An arginine sits on a strand at this binding site, offering a long, positively charged side chain, with a histidine two places along. It belongs to our target, pyrroloquinoline quinone biosynthesis protein D from Paracoccus sanguinis. Every structure and binding effect described here is computed, not measured.

The target sequence: MSAALTDDGRATAGRADPSTASPAQAQPPAAGPGMGVTDRPVLPRGVRLHDDRVRGTKVLLGPETALMLDEIGAAIIAEIDGRRDVAEIGAALAGRYGADLDEVLPDIVEFLADMAGRRLVDQA

The starting minibinder, 68 residues long: SPSEDREYYIYIDYDKENNELTFYLFVAPKGAPPGVELPLVEELTLSDYDSLDDFIEAIEETIEEYVQ

Predicted structure:
Amino acid sequence: MSAALTDDGRATAGRADPSTASPAQAQPPAAGPGMGVTDRPVLPRGVRLHDDRVRGTKVLLGPETALMLDEIGAAIIAEIDGRRDVAEIGAALAGRYGADLDEVLPDIVEFLADMAGRRLVDQA
Amino acid sequence: SPSEDREYYIYIDYDKENNELTFYLFVAPKGAPPGVELPLVEELTLSDYDSLDDFIEAIEETIEEYVQ
């Protein structure tokens, strides 16, 4: 589920979960470098989220590369403050977009792990 | 031609917190899919120049060298 969150904050509720019981939390594949739900992401020095008004997109500007982000990736990056952990960021995004946290959190973790592998996001 | 298989991305970013204006030039192959990283070609920062006019001149020279 790439880019699961939408502009209107609506979750992709098509995976409406049958969770009358608490969903079993399958641990996402350990990405190794600690971008799990209790890690605290931070933007490294020299990394900035920039509005590409020509293309109507957001770009993550780094010291060696830039990366064009879709709206969901941009929203995740915009929530990074160096204080909240990934679970807290996910809860904020789920609330803002009316999404089910359990459905979107694995995608947020995967996105942040990818950004960490590119050295565009660090852990505090 | 090789030069026509590239696409350049220009960004001017104002860092309000540090009061810094930076020009960026990135490059990618034409038709690169979304999610492809854009390598940095040039980064010019206003505070490195004696004046705004010198900064703008450097930007114009950079654009002439790579983009045109």
């Amino acid at each position: 589920m790439s880019a699961a969150l939408t502009d209107d904050g609506r979750a992709t509720a098509g995976r409406a979960d049958p969770s009358t019981a608490s969903p079993a939390q399958a641990q996402p594949p350990a990405a190794g470098p600690g971008m799990g739900v209790t890690d605290r992401p931070v933007l490294p020095r020299g990394v900035r989220l920039h509005d590409d008004r020509v293309r109507g997109t957001k770009v993550l500007l780094g010291p060696e590369t830039a990366l064009m982000l879709d709206e969901i990736g941009a929203a995740i990056i915009a929530e990074i403050d160096g204080r909240r952990d990934v679970a807290e960021i996910g809860a904020a995004l789920a609330g803002r977009y009316g999404a089910d946290l359990d459905e979107v959190l694995p995608d947020i973790v995967e996105f942040l792990a990818d950004m960490a592998g590119r050295r565009l996001v660090d852990q505090a | 031609s090789p030069s026509e298989d590239r696409e350049y991305y220009i960004y001017i970013d104002y860092d309000k917190e540090n009061n810094e204006l930076t020009f960026y030039l990135f490059v990618a192959p034409k038709g690169a899919p979304p999610g492809v990283e854009l390598p940095l070609v040039e980064e010019l920062t206003l505070s490195d120049y004696d004046s705004l006019d010198d900064f703008i001149e450097a930007i114009e020279e950079t654009i002439e060298e790579y983009v045109q």

That arginine is target Arg48, and it forms salt bridges with Asp13 and Asp15 on the binder's first strand. Nearby, binder Tyr11 lies across target His50, Asp52, Val59 and Leu61. Binder Leu38 and Leu40 make backbone hydrogen bonds with target Ala66 and Glu64, while binder Glu37 pairs with target Arg118. All substitutions are in the binder, and each variant is compared with the parent sequence, meaning the best design so far.

Would p.Asp13Lys with p.Leu38Ile help or hurt the interaction with the target?

Prediction: Hurt, badly. The variant cannot be placed reliably on the target. Asp13 paired with target Arg48 and hydrogen-bonded to target His50, so lysine plausibly brings repulsion where there was attraction. Isoleucine also changes the shape presented to target Ala66 and Met68, and the two effects cannot be separated. The parent sequence stays.

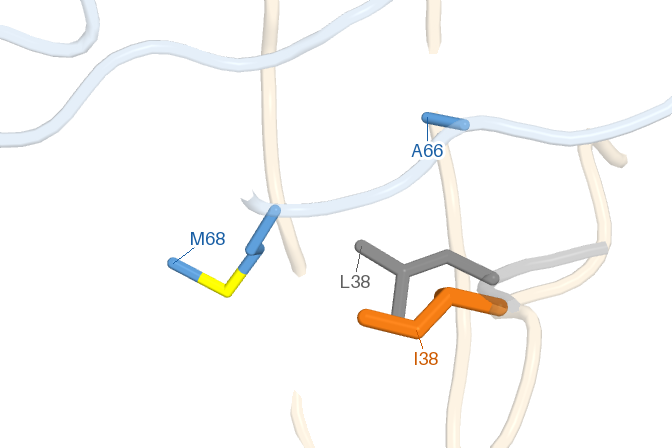
Binder p.Leu38Ile overlaid on the parent's pose near target Ala66 and Met68, with the old side chain gray, the new one orange and target residues blue. Each close-up shows one of several predicted models, with close polar atoms joined by dashes; the text follows the consensus of the predictions, so the two can differ.

Do p.Ile12Tyr and p.Leu38Asp make the binder–target association less stable?

Prediction: Yes, far less stable, and no dependable binding arrangement emerges. Ile12 only grazed target His50, but Leu38 rested against target Ala66 and Met68. Aspartate is probably costly there, since a charge sheds water reluctantly beside nonpolar groups, though the bulky tyrosine may contribute. Neither is kept.

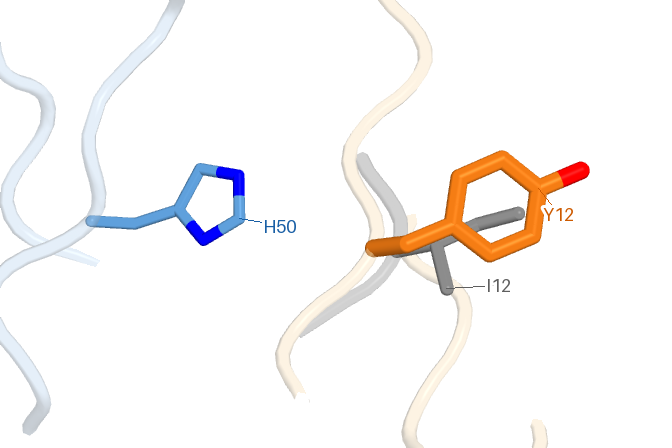
Binder p.Ile12Tyr overlaid on the parent's pose near target His50.

Is my colleague's hunch borne out, that p.Asp13Glu with p.Leu38Val binds more poorly than the parent sequence?

Prediction: Yes, it binds more poorly and is set aside. Glu13 keeps the salt bridge to target Arg48 but loses the hydrogen bond to target His50. Binder Tyr14 and Asp15 let go of Arg48, although binder Tyr24 gains a hydrogen bond to it. Val38 keeps its backbone bond but loses leucine's side-chain contacts. Side-chain length seems to matter even when the chemistry is conserved.

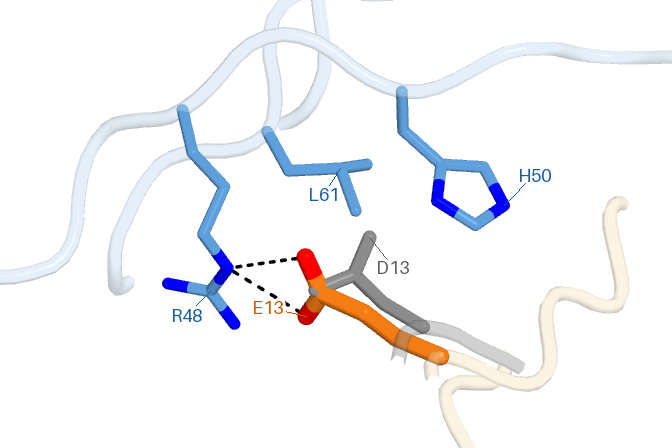
Binder p.Asp13Glu with target Arg48, His50 and Leu61.

Would p.Ile12Val with p.Phe26Glu help or hurt?

Prediction: Hurt, severely, leaving no credible model of the complex. Phe26, on the binder's second strand, lay against target Leu61, Thr65 and Ala66. That largely nonpolar patch offers little to a carboxylate, a likelier cause than trimming Ile12 at the margin. The parent sequence stands.

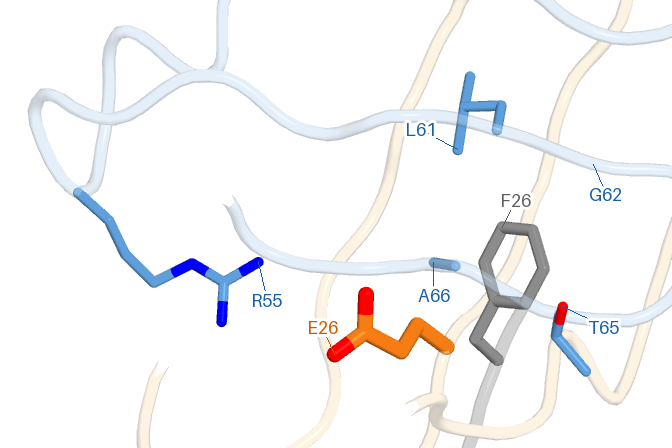
Binder p.Phe26Glu with target Leu61, Thr65 and Ala66.

Does combining p.Phe26Met and p.Pro39Gly destabilize the association?

Prediction: Yes, association becomes less stable. Met26 still meets target Thr65 and Ala66 but no longer target Leu61, and the binder moves. Pro39 had only brushed the target, yet glycine may loosen the backbone between binder Leu38 and Leu40, both hydrogen-bonded to it. The variant is dropped.

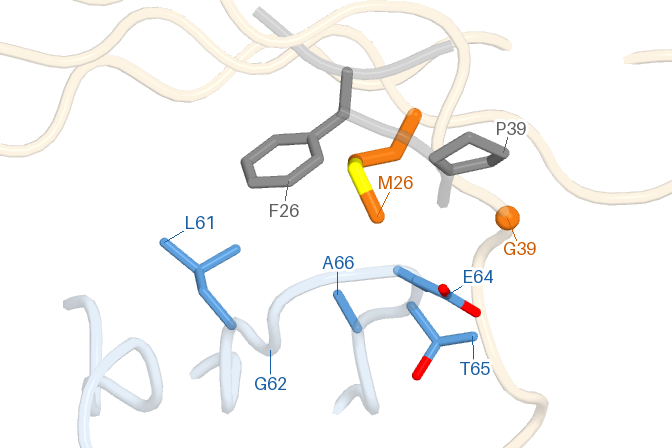
Binder p.Phe26Met and p.Pro39Gly with target Leu61, Glu64, Thr65 and Ala66.

Does the p.Pro33Ile and p.Val36Thr variant bind more poorly, as my colleague suspects?

Prediction: No, it binds more strongly. Val36 only skimmed the target, whereas Thr36 forms a backbone hydrogen bond with target Met68, extending the strand pairing. Ile33 lightly touches Met68 too, and binder Pro34 settles against target Leu69. These gains apparently outweigh the lost contacts of binder Tyr9 with Met68 and binder Glu37 with target Thr65. The new bond uses the main chain, so either substitution could have enabled it. Both enter the parent sequence.

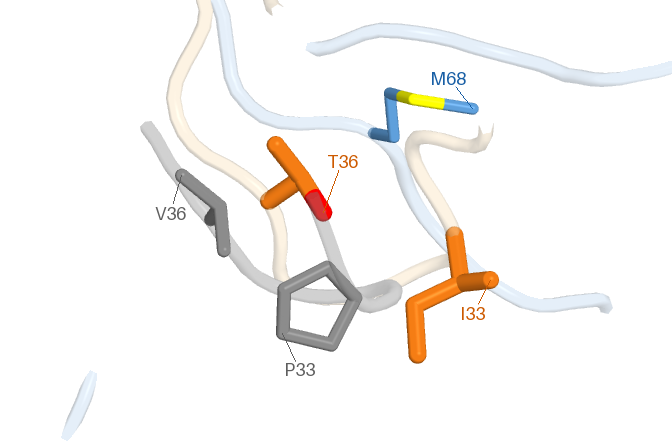
Binder p.Val36Thr and p.Pro33Ile with target Met68.

Would p.Ala32Lys with p.Pro34Gly help or hurt the interaction?

Prediction: Hurt, by a wide margin. In the parent's loop, Pro34 rests against target Leu69 and Asp70. Glycine gives up both contacts, Lys32 finds no lasting partner, and the binder changes position. Losing proline's surface and stiffness is a plausible cause. Neither substitution is retained.

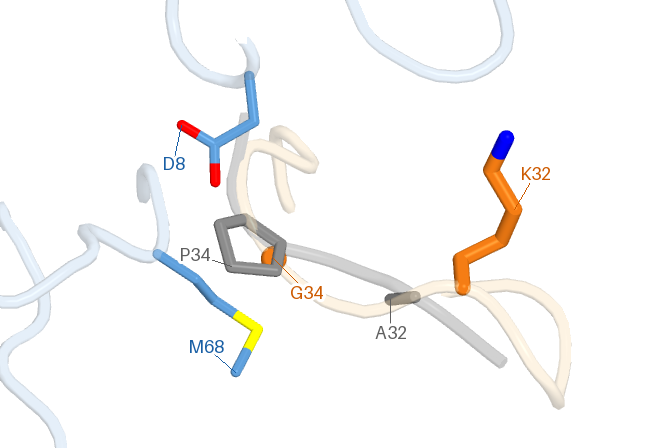
Binder p.Pro34Gly and p.Ala32Lys with target Asp8 and Met68, the old binder overlaid on the new pose.

Do p.Glu17Arg and p.Leu40Phe make the association less stable?

Prediction: Yes, much less stable. Binder position 17 has no sustained target contact before or after. Phe40 still touches target Glu64, but the backbone hydrogen bond to it disappears as the binder shifts. The larger ring may keep the two main chains apart. The parent sequence is unchanged.

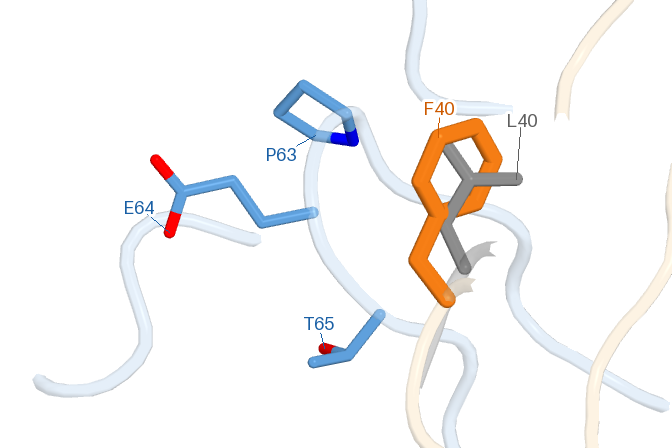
Binder p.Leu40Phe with target Pro63, Glu64 and Thr65.

My colleague expects weaker binding from p.Asn18Tyr with p.Ala28Gly; is that so?

Prediction: Yes, far weaker, and the variant is discarded. Neither position holds on to the target in either design, so their own contacts cannot explain this. The binder slides, with its Tyr9 taking over target Asp52 and Val59 from its Tyr11. Glycine in the second strand may act indirectly by loosening the fold.

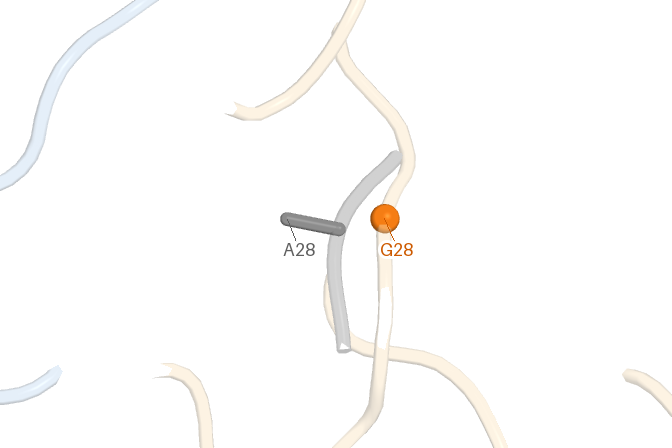
Binder p.Ala28Gly, with the old binder overlaid on the new pose and no target residue close enough to draw.

Would p.Glu7Ile with p.Leu38Val help or hurt?

Prediction: Hurt, greatly. In the parent sequence, Glu7 forms a salt bridge with target Arg55, which isoleucine can only lean against. Val38 retains its contacts with target Ala66 and Met68, but the binder adopts a different orientation. The lost charge pair and the shorter side chain at 38 are both candidates, and neither substitution carries forward.

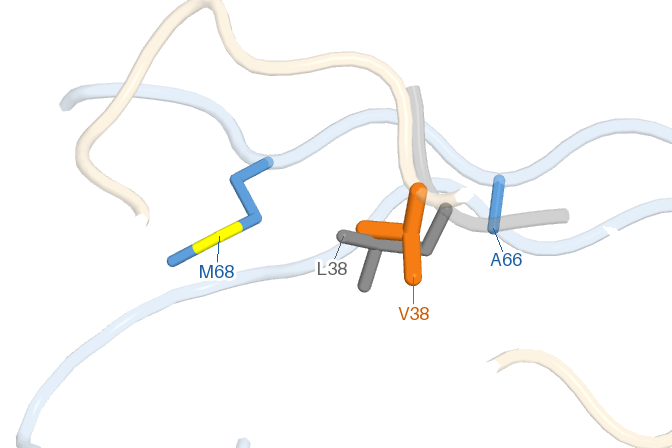
Binder p.Leu38Val with target Ala66 and Met68.

Is the association less stable with p.Ile33Pro and p.Glu37Leu?

Prediction: Yes, it becomes less stable. Leu37 trades the salt bridge with target Arg118 for nonpolar contact with target Leu67, apparently a poor exchange. With proline restored at 33, binder Pro34 also leaves target Leu69 and Asp70, and binder Glu7 loses target Arg55. The parent keeps Ile33 and Glu37.

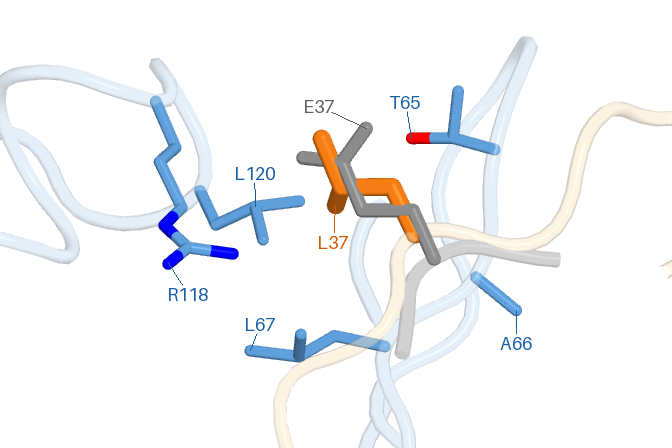
Binder p.Glu37Leu with target Leu67 and Arg118.

Does p.Tyr11Arg with p.Glu43Met bind more poorly, as my colleague thinks?

Prediction: Yes, far more poorly, with no trustworthy placement on the target. Tyr11 covered target His50, Val59 and Leu61 and hydrogen-bonded to target Asp52. Arginine could in principle pair with that aspartate, but probably cannot replace the ring's fit. Glu43 hardly reached target Pro63, making it the lesser suspect. Both substitutions are dropped.

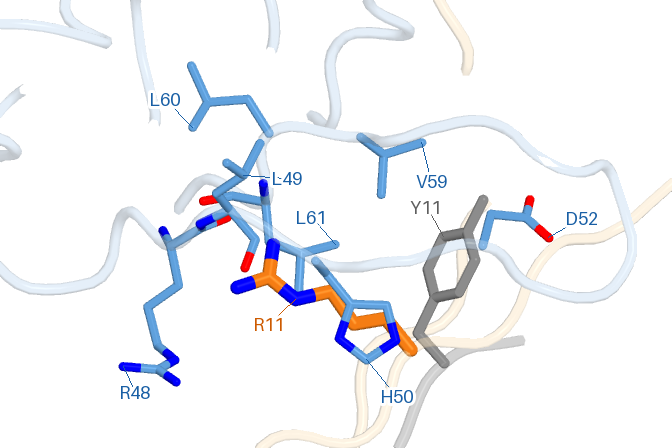
Binder p.Tyr11Arg overlaid on the parent's pose near target His50, Asp52, Val59 and Leu61.

Would p.Asp13Asn with p.Leu40Met help or hurt the interaction?

Prediction: Hurt, substantially. Asparagine is nearly aspartate's shape but uncharged, and it keeps only a glancing contact with target Arg48. The binder moves, its Tyr14 losing Arg48 and its Glu7 losing target Arg55. Met40 preserves leucine's contacts with target Glu64, which points toward the missing charge at 13. The parent sequence stays.

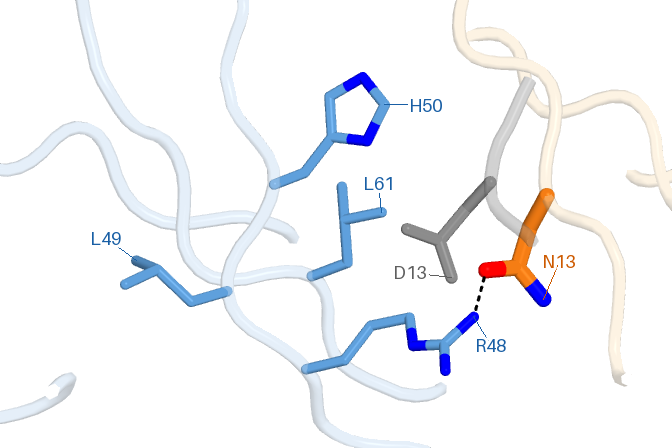
Binder p.Asp13Asn with target Arg48, His50 and Leu61.

Do p.Ala32Ile and p.Pro34Lys destabilize the association?

Prediction: Yes, stability falls, so neither is kept. Lys34 still lies against target Leu69 and Asp70, but Ile32 loses alanine's faint touch on target Met68. Binder Glu37 regains target Thr65, while binder Thr36 loses its backbone bond to Met68 and binder Glu7 its salt bridge. Proline may help by shaping the loop that leads into the paired strand.

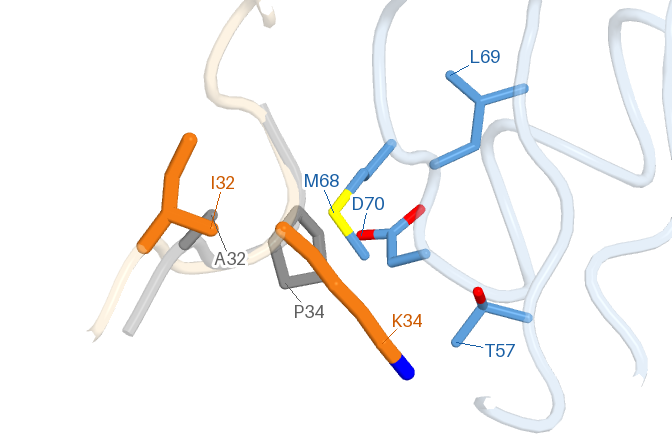
Binder p.Pro34Lys and p.Ala32Ile with target Met68, Leu69 and Asp70.

Is it true, as my colleague supposes, that p.Asp15Tyr with p.Leu40Ile weakens binding?

Prediction: Yes, drastically. Tyr15 touches target Arg48 but cannot form a salt bridge. Ile40 meets target Glu64 and Thr65 but lacks the backbone bond to Glu64. As the binder repositions, its Ala32 gains target Met68, while its Asp13 draws away from target His50 and Leu61. Either lost polar link could be responsible, and the variant is set aside.

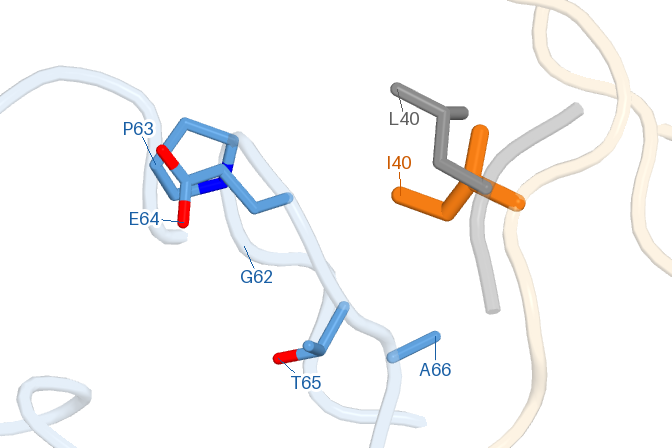
Binder p.Leu40Ile with target Glu64, Thr65 and Ala66.

Would p.Thr36Leu with p.Leu38Val help or hurt?

Prediction: Hurt, heavily. Leu36 lacks the backbone bond to target Met68, and Val38 touches target Ala66 but no longer Met68. Binder Tyr9 and Glu37 recover their starting contacts with Met68 and target Thr65, seemingly without making up for the weakened strand pairing. The parent keeps Thr36 and Leu38.

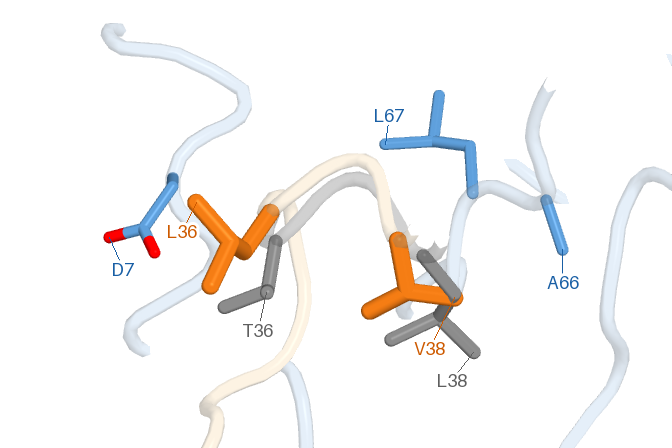
Binder p.Leu38Val and p.Thr36Leu with target Asp7, Ala66 and Leu67, the old binder overlaid on the new pose.

Do p.Tyr11Asn and p.Ala32Leu make the association less stable?

Prediction: Yes, far less stable, and the binder finds no convincing position. Asparagine can hydrogen-bond but is too small to span the target surface from His50 to Leu61 as tyrosine did. This again suggests that the ring matters, though enlarging Ala32 beside target Met68 may add to the loss. Neither is kept.

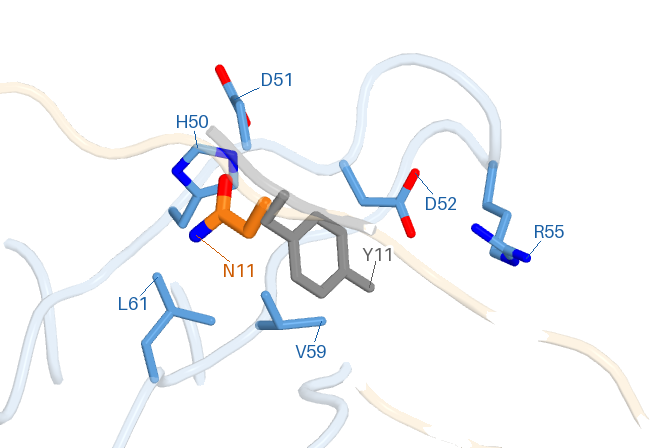
Binder p.Tyr11Asn overlaid on the parent's pose near target His50, Asp52, Val59 and Leu61.

Does the p.Phe26Ala and p.Ile33Val variant bind more poorly, as my colleague believes?

Prediction: No, it binds more strongly and becomes the parent sequence. Ala26 gives up phenylalanine's contacts with target Leu61, Thr65 and Ala66, while Val33 grazes target Met68 as isoleucine did. The binder resettles, bringing its Leu40 against Thr65 and Ala66 and its Ala32 against Met68. It loses the salt bridge from its Glu7 to target Arg55 and the hydrogen bond from its Tyr11 to target Asp52. Alanine may leave room for a closer fit that the longer methionine and charged glutamate did not allow, although no variant tests it alone.

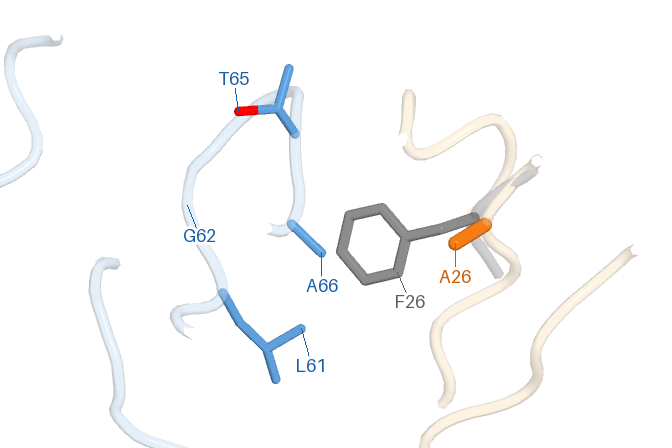
Binder p.Phe26Ala with target Leu61, Gly62, Thr65 and Ala66.

This is the best design overall. It carries p.Phe26Ala, p.Pro33Val and p.Val36Thr relative to the start, and is predicted to bind far better, with a confidently modelled interface.

The final sequence: SPSEDREYYIYIDYDKENNELTFYLAVAPKGAVPGTELPLVEELTLSDYDSLDDFIEAIEETIEEYVQ

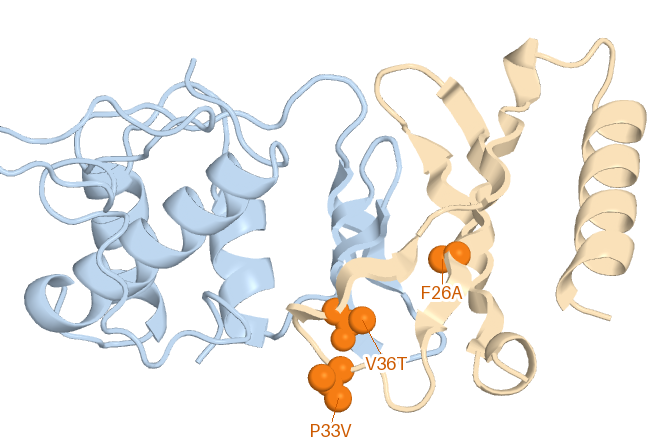
The whole final complex, with the target pale blue, the binder pale orange and side chains that differ from the start as orange spheres.

What, then, does this target want? Since the substitutions came in pairs, preferences at single positions are inferences. On the binder's first strand, the predictions favor aspartates at 13 and 15 around target Arg48, with Asp13 also reaching target His50. They favor tyrosine at 11 over target His50, Val59 and Leu61, where its ring appears more important than its hydrogen bond.

They also favor backbone pairing along the target's edge, with binder Gly35 and Thr36 bonded to target Met68, binder Leu38 to target Ala66, and binder Leu40 to target Glu64. Leucine is preferred at both 38 and 40, with glutamate at 37 facing target Arg118. Small alanines at binder positions 26 and 32, valine at 33 and proline at 34 accompany the best predicted fit.

The predictions argue against neutralizing, reversing or lengthening binder Asp13, replacing the ring at 11, and putting acids at 26 or 38. They also disfavor valine or isoleucine at 38, phenylalanine or isoleucine at 40, and glycine at 28, 34 or 39.